The target is a protein containing a DUF2237 domain, and the binder is a nanobody of 121 residues. Every structure and binding effect described here is a computer prediction, with nothing measured.

Target sequence: MTDDLEDRNVYGTELEPCSTDPMTGFLRDGCCRRVEGDRGRHEICAVMTEEFLRFSRAQGNDLVTPRPEFEFPGLEPGDRWCLCVARWLEAVEADSAPPVVLEATHEAVLRDVEPDLLRDHEHEGRVDSGSGTEE

Starting nanobody: QVQLVETGGGSVQAGDSLTLSCAASERISDFGALGWYRQVPGKEREPVAALFVFIGRTNYADSVEGRFTISRDNAKNTMYLRMSSLKPEDTAVYYCAALHDYGSDFEDLYWGQGTQVTVSS

Modelled complex:
């Protein structure tokens, strides 16, 4: 190792892609990277729920309607998307936060979000183990 | 408060060209995306063109692709819409728009006051 410049997830390992279908990320490269200039900090990989999408729309942030001019396809429950840290925290406060994929969530969020809070919302992403069972 | 001011609208003949300008009160490079929209009375505002400031990519509505070009000049703090081969169907009020976040926070979309473009046959 000569330089440690790669994006890392909250576990300190290589940041995994969040989603390429839909294609997410501030750079539209599928990853929830830390990007200088990204004021929203699209660093949390979240799995959309009907509840969160309704909550977000009620808070003035419509994530359901497509905006093809911004390469935003409109989200459905089950889609993974890189959410703004502040918007995710807003949803936590309202008990409406979507679950997060920690391997695809950037370590930079730990500056503002306690690790236990992220862990409490961890997505159960495996079909064999994710059918309503606890982690 | 972000202020956006469109200029350059007017009446032209079909086939003519027209360039709209939008001057911003803040650095235009501070936004994540810039755009132009248009509205015909009684209809919803529709997107025309968008520019991803950080990525540098542009997107156009199908009805204007190949005829319209969005661009910007950071030194003049201004974005532009160059419209060529204008049609009567392009008649609308044109609005410039700027957005800090084009990923997952659409609440902070700023609008200009609009400028009328009228295209006669």
């Amino acid at each position: 190792m000569t330089d440690d410049l790669e994006d890392r997830n909250v576990y300190g390992t290589e940041l995994e892609p969040c989603s390429t279908d839909p294609m997410t990320g501030f750079l539209r490269d599928g990853c929830c990277r830390r990007v200088e200039g990204d004021r929203g900090r699209h660093e949390i990989c979240a799995v959309m729920t009907e509840e969160f999408l309704r909550f977000s729309r009620a808070q003035g942030n419509d994530l359901v309607t497509p905006r093809p001019e911004f390469e935003f396809p409109g989200l459905e429950p089950g889609d993974r998307w890189c959410l703004c840290v502040a918007r995710w925290l807003e949803a936590v406060e309202a008990d409406s936060a979507p679950p997060v994929v920690l391997e695809a969530t950037h370590e930079a969020v730990l500056r503002d979000v306690e690790p236990d809070l992220l862990r409490d919302h961890e997505h159960e992403g495996r079909v064999d183990s994710g059918s309503g069972t606890e982690e | 408060q972000v202020q956006l001011v469109e200029t350059g609208g007017g009446s032209v003949q079909a086939g003519d060209s027209l360039t709209l300008s939008c001057a911003a009160s803040e650095r235009i490079s501070d936004f994540g995306a810039l755009g132009w929209y248009r509205q015909v009375p009684g209809k919803e505002r529709e997107p025309v063109a968008a520019l991803f400031v950080f990525i540098g990519r542009t997107n156009y509505a199908d009805s204007v692709e190949g005829r319209f070009t969005i661009s910007r000049d950071n030194a003049k703090n201004t974005m532009y819409l160059r419209m060529s081969s204008l049609k009567p169907e392009d008649t609308a009020v044109y609005y410039c728009a700027a957005l800090h976040d084009y990923g997952s926070d659409f609440e902070d979309l700023y609008w200009g006051q609009g400028t009328q473009v009228t295209v006669s046959s």

Residues are numbered sequentially along each chain, without an antibody numbering scheme. The site is mostly loops, along with a short helix carrying the target's E69 and F70 and strand residues W81 and C84. The nanobody meets the helix and neighboring E71 chiefly with CDR2 and its framework, while CDR3 reaches the target's F26, R28, H42, N61 and R87. All changes are in the nanobody, and each mutant is compared with the working design, the best one so far.

True or false: relative to the starting design, N59G is predicted to favor binding.

Result: False; it is predicted to disfavor binding. In CDR2, N59 rests against the target's E69 and hydrogen bonds to its backbone. Glycine has no side chain for either job, and the mutant yields no reliable pose. The asparagine probably helps anchor CDR2 at the helix, and it stays.

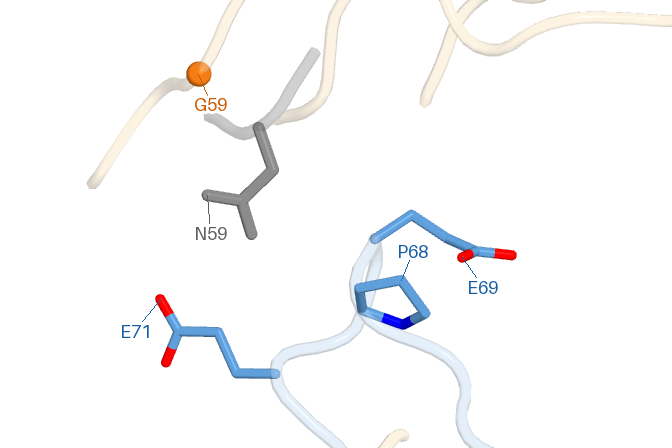
N59G near the target's P68, E69 and E71, with the old side chain in gray, the new one in orange and target residues in blue. The close-ups each come from a single predicted structure, whose polar contacts are dashed; the text goes by what most predictions agree on, which may be fewer bonds.

Suppose E107N were present. Would the nanobody be a poorer binder in the model?

Result: No, a better one. E107 in CDR3 forms a salt bridge with the target's R87, whereas the neutral asparagine lies against the target's G60. These contacts alone do not explain the gain, but the bridge appears dispensable. E107N enters the working design.

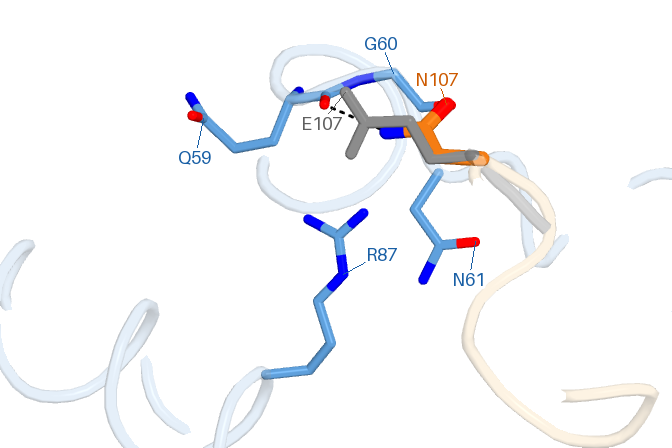
E107N with the target's G60, N61 and R87.

If the working design acquires S104Y, which way does predicted binding move?

Result: Downward, most likely. S104 in CDR3 hydrogen bonds to the target's H42 and the backbone of C84. Tyrosine gives up those bonds but touches much more, including the target's L63, W81 and C82. Its neighbors pay a price: the nanobody's G103 loses its backbone bond to W81, and F106 loses N61 and L63. The large ring may crowd the loop, so serine stays.

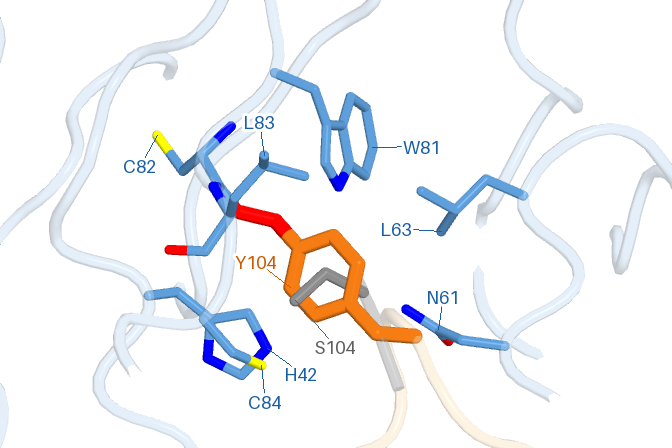
S104Y among the target's H42, L63, W81 and C84.

With F106D, would the modelled nanobody hold the target more firmly?

Result: No, less firmly. The ring of F106, in CDR3, sits against the target's L63, R67 and F72, and its backbone bonds to N61. Aspartate only grazes N61 and R87. A short, charged side chain seems a poor substitute on this largely hydrophobic patch, and the change is dropped.

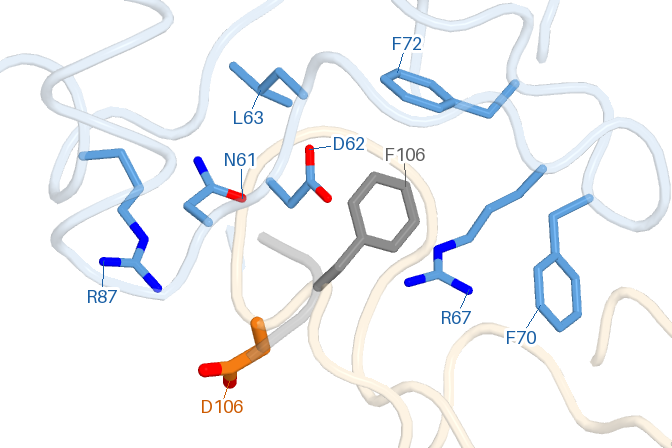
F106D with the target's N61, L63, R67, F72 and R87.

Do R57M, D101L and D105N together reduce predicted affinity?

Result: Yes, sharply, and no dependable pose remains. R57 in CDR2 pairs with the target's E71. In CDR3, D101 hydrogen bonds to the target's H42 and D105 pairs with R87. Methionine and leucine cannot supply such polar contacts, and asparagine lacks the charge. The blame cannot be divided among the three, and none is kept.

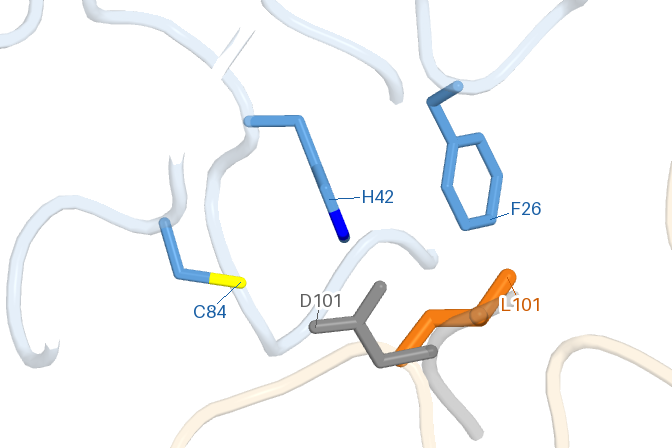
D101L near the target's F26, H42 and C84.

Label the mutant with D101N and D105N as a predicted gain, loss or neutral for binding.

Result: Loss. Both CDR3 side chains keep their size but lose their charge. N101 still touches the target's H42, but its hydrogen bond moves to the backbone of G40. N105 holds R87 by a hydrogen bond in place of a salt bridge. Either difference could be responsible, and both aspartates stay.

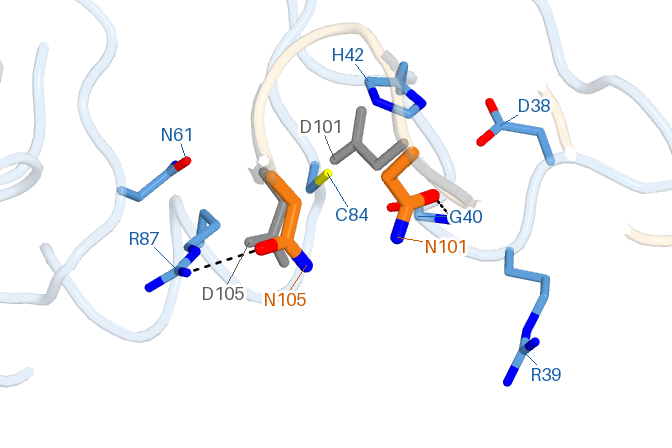
D101N and D105N with the target's G40, H42 and R87.

True or false: G103S is expected to favor binding relative to the working design.

Result: True. G103 in CDR3 offers only a backbone hydrogen bond to the target's W81. Serine keeps it, adds a hydrogen bond to R28 and leans on H42. The nanobody's I55 also comes into contact with R28. A small polar side chain seems to use available room without displacing its neighbors. G103S is carried forward.

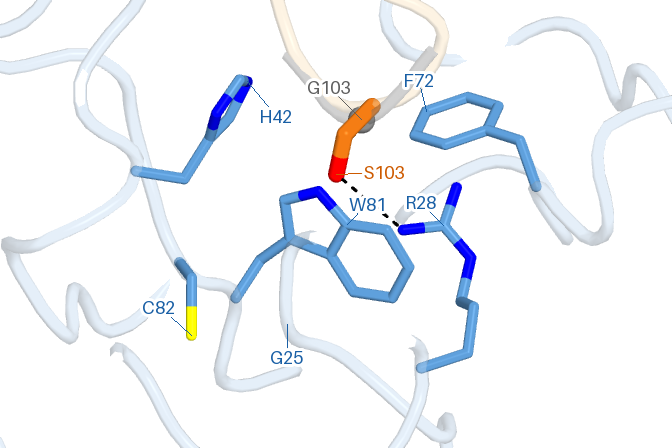
G103S with the target's R28, H42 and W81.

Suppose A33G and F106Y were both present. Would predicted binding be poorer?

Result: Yes, poorer. A33 in CDR1 touches the target's F70, which glycine scarcely reaches. Y106 keeps F72 but trades N61, L63 and R67 for R28. The pose shifts, and the nanobody's H100 loses the target's R39 while Y102 loses its bond to F26. The missing methyl, the added hydroxyl or both may unsettle the fit. Neither is kept.

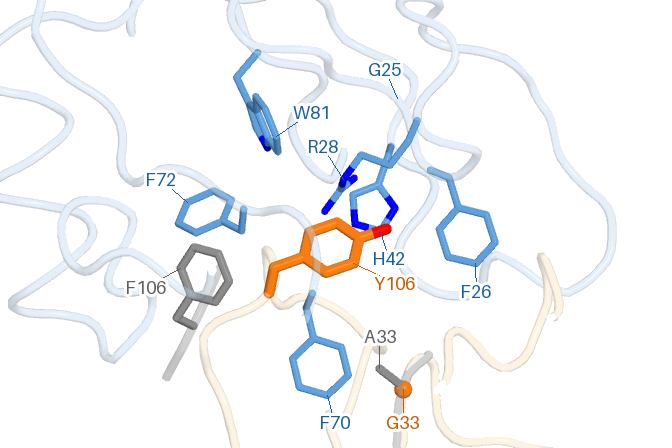
F106Y and A33G near the target's R28, F70 and F72, with the old binder overlaid on the new pose.

If the working design takes on Y102M and F106W, where does predicted binding go?

Result: Far downward. Y102 in CDR3 lies against the target's F26, R28 and F70 and hydrogen bonds to the backbone of F26. Methionine retains the F26 contact and a backbone bond to R28, but loses the rest. The bulkier W106 touches R67, F70 and F72 while leaving N61 and L63. Both positions lose contacts, so neither can be singled out, and the pair is discarded.

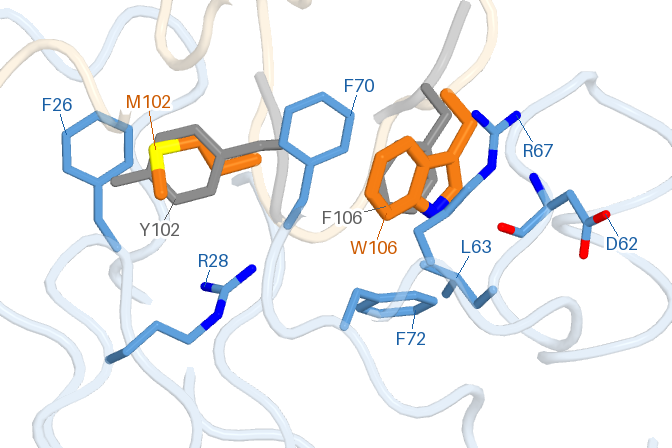
Y102M and F106W with the target's F26, R28, R67, F70 and F72.

Given D30A, F52L and N107P, would the nanobody be expected to grip the target more firmly?

Result: Yes, more firmly. Position 30 in CDR1 only brushes the target's R39, before and after. In CDR2, leucine covers F70 and E71 as phenylalanine did. P107 gives up G60 and has no lasting target contact. The contacts do not account for the gain, though proline might stiffen CDR3. All three join the working design, with no individual credit.

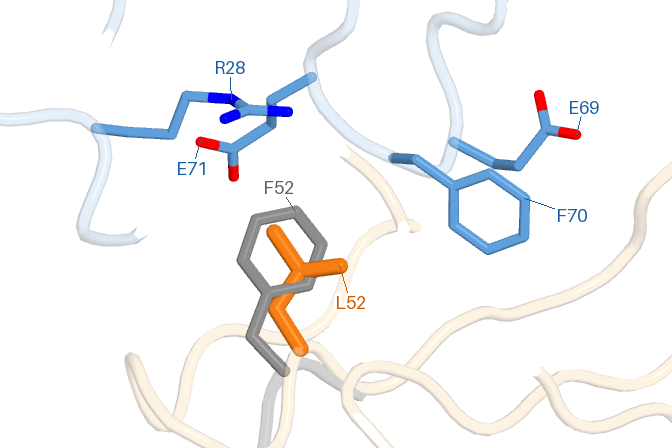
F52L beside the target's E69, F70 and E71.

Does combining F54I, R57Y and D105S lower predicted affinity?

Result: Yes, greatly, and the model finds no trustworthy pose. F54 in CDR2 spreads over the target's F26, V35 and G37, which the smaller isoleucine may cover less well. The other changes remove the charges that pair R57 with the target's E71 and D105 with R87. Their separate effects are unknown, and the set is dropped.

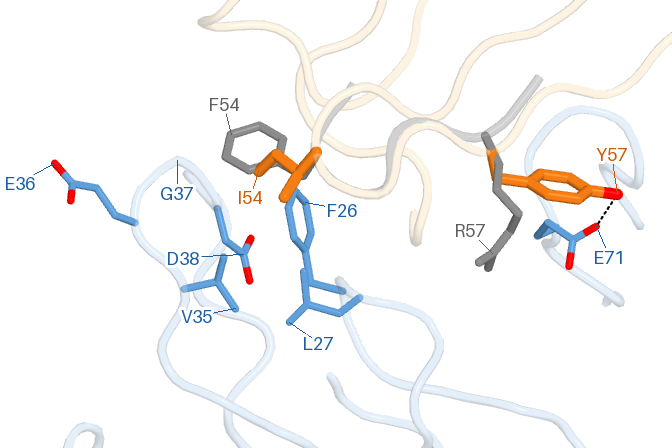
F54I and R57Y near the target's F26, V35, G37 and E71.

Is Y102F a gain, a loss or neutral for modelled binding?

Result: A large loss. Only a hydroxyl is removed, yet the CDR3 ring no longer holds any stable contact with the target. The pose moves, parting the nanobody's L99 from F70 and breaking the bond from D101 to H42. This suggests that the hydroxyl's bond to the backbone of the target's F26 positions the ring and the loop around it. Tyrosine stays.

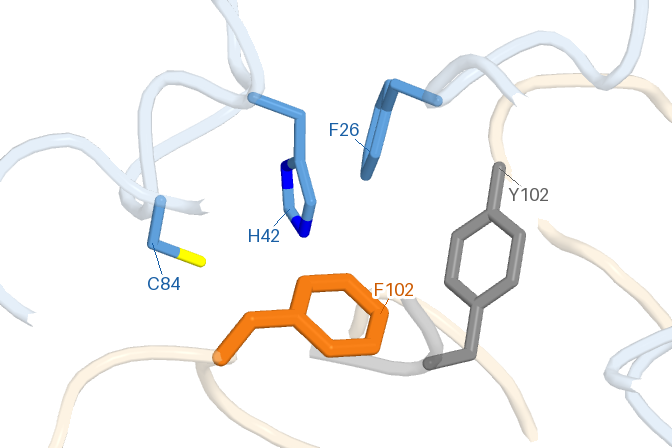
Y102F near the target's F26, H42 and C84, with the old binder overlaid on the new pose.

True or false: L52Y is computed to favor binding over the working design.

Result: False; it is predicted to disfavor binding strongly. L52 in CDR2 rests on the target's F70 and E71, but tyrosine produces no reliable pose. Phenylalanine fitted here earlier, so the likely trouble is the extra length or polarity of the hydroxyl. Leucine is retained.

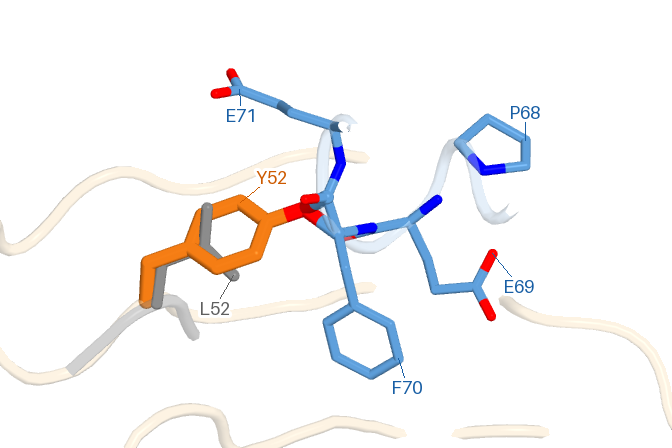
L52Y beside the target's E69, F70 and E71.

Suppose the working design carried Y102W. Would it be a poorer binder in the model?

Result: Yes, a much poorer one. Tryptophan still touches the target's F26, R28 and F70, but the hydrogen bonds to F26 and R28 disappear. Nearby in CDR3, S104 loses the target's L83 and C84, and D101 approaches the like-charged D38. Aromatic bulk apparently cannot replace tyrosine's shape and hydroxyl, so the change is dropped.

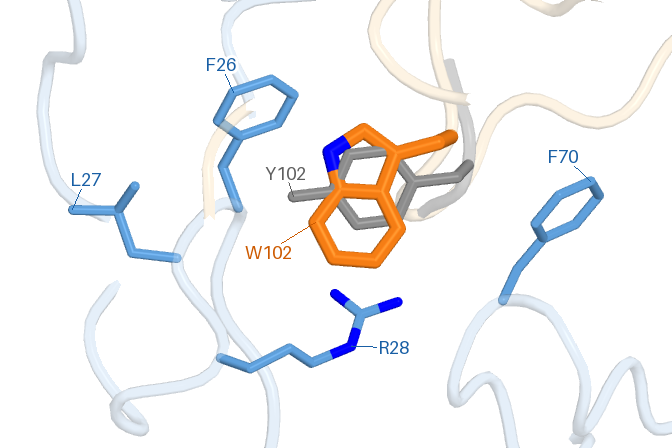
Y102W with the target's F26, R28 and F70.

With A30D, F54A and H100D added, which direction does predicted binding take?

Result: Steeply downward. Restoring aspartate at position 30 leaves the faint contact with the target's R39 as it was. A54 in CDR2 keeps F26 but cannot reach V35 or G37. H100 in CDR3 lies against R39, yet aspartate makes no stable contact despite its complementary charge. The nanobody's S103 also loses R28, H42 and W81. The damage may be shared, and none of the changes is kept.

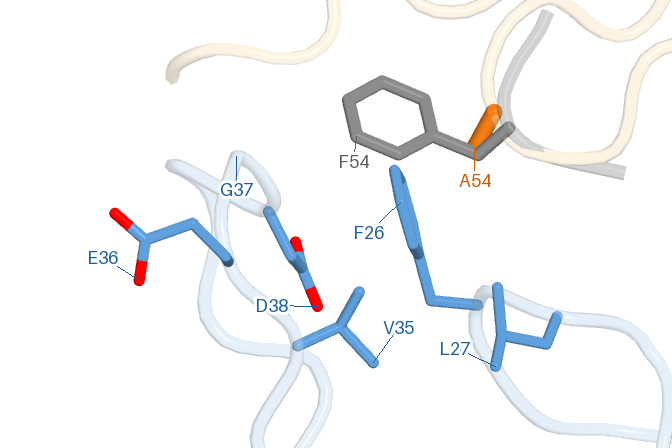
F54A near the target's F26, V35 and G37.

Would D105S and L109V together give a firmer predicted hold on the target?

Result: Yes, a firmer one. In CDR3, position 105 gives up its salt bridge with R87. Serine instead nestles against the target's D62 and T65, hydrogen bonding to both and, through its backbone, to R67. Aspartate would probably be repelled so close to D62. L109 only skims R67 and F70, and valine makes no lasting contact.

Elsewhere, the nanobody's Y37 gains a bond to R67, F106 meets D62 and P107 meets F70, while S103 and S104 lose bonds to W81 and H42, respectively. The serine's network is a plausible cause, but D105S is never tested alone and also appears in an earlier losing set. Both changes are carried forward.

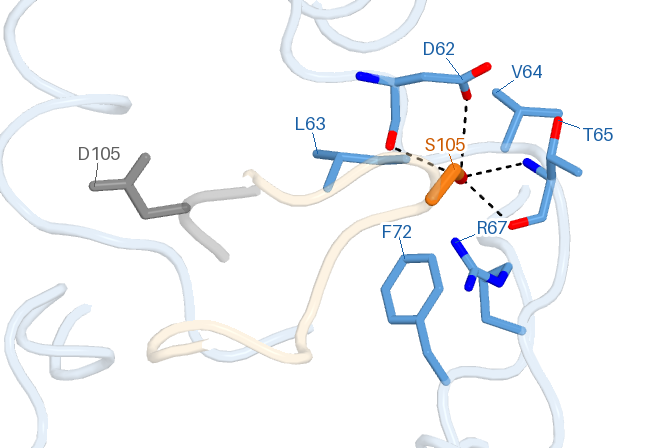
D105S with the target's D62, T65 and R67, with the old binder overlaid on the new pose.

Do L52F, Y102A and S104Y together reduce the computed affinity?

Result: Yes, by a wide margin. F52 in CDR2 touches the target's F70 and E71 just as leucine does. In CDR3, A102 keeps only F70, losing F26 and R28, while position 104 makes only glancing contact as either residue. The nanobody's Y37 also loses R67, and S105 its backbone bond to D62. Given the earlier mutants, Y102A is the leading suspect, though it is not isolated here. The set is dropped.

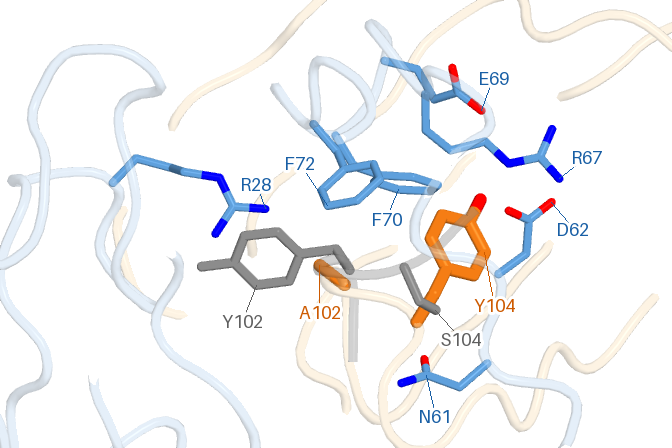
S104Y and Y102A near the target's R28, N61 and F70.

The best design overall carries D30A, F52L, G103S, D105S, E107P and L109V. Its predicted binding is far better than that of the start, and its interface is modelled with confidence.

Final nanobody: QVQLVETGGGSVQAGDSLTLSCAASERISAFGALGWYRQVPGKEREPVAALLVFIGRTNYADSVEGRFTISRDNAKNTMYLRMSSLKPEDTAVYYCAALHDYSSSFPDVYWGQGTQVTVSS

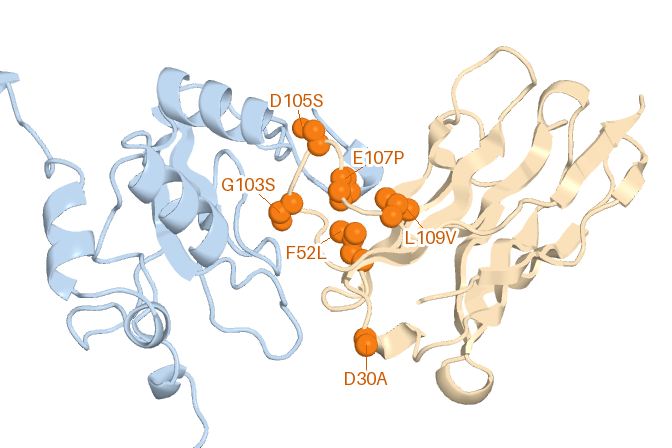
The final complex, with the target in pale blue, the nanobody in pale orange and side chains that differ from the start as orange spheres.

The predictions favor, most clearly, tyrosine at nanobody position 102, with its ring against the target's F26, R28 and F70 and its hydroxyl bonded to the backbone of F26. Around the target's helix, they favor a nonpolar residue such as leucine at 52 and asparagine at 59, supported by framework Y37. The nanobody's F54 on F26, R57 on E71, H100 on R39 and D101 on H42 also look worth keeping, although they are changed only in combinations.

Further along CDR3, the models prefer small polar serines at 103 and 105, facing the target's R28 and its D62 to R67 loop, with phenylalanine at 106 and an uncharged residue at 107. Salt bridges to the target's R87 appear unnecessary. The predictions argue against replacing Y102, putting tyrosine at 52 or 104, stripping the side chain from 59, or placing aspartate at 106.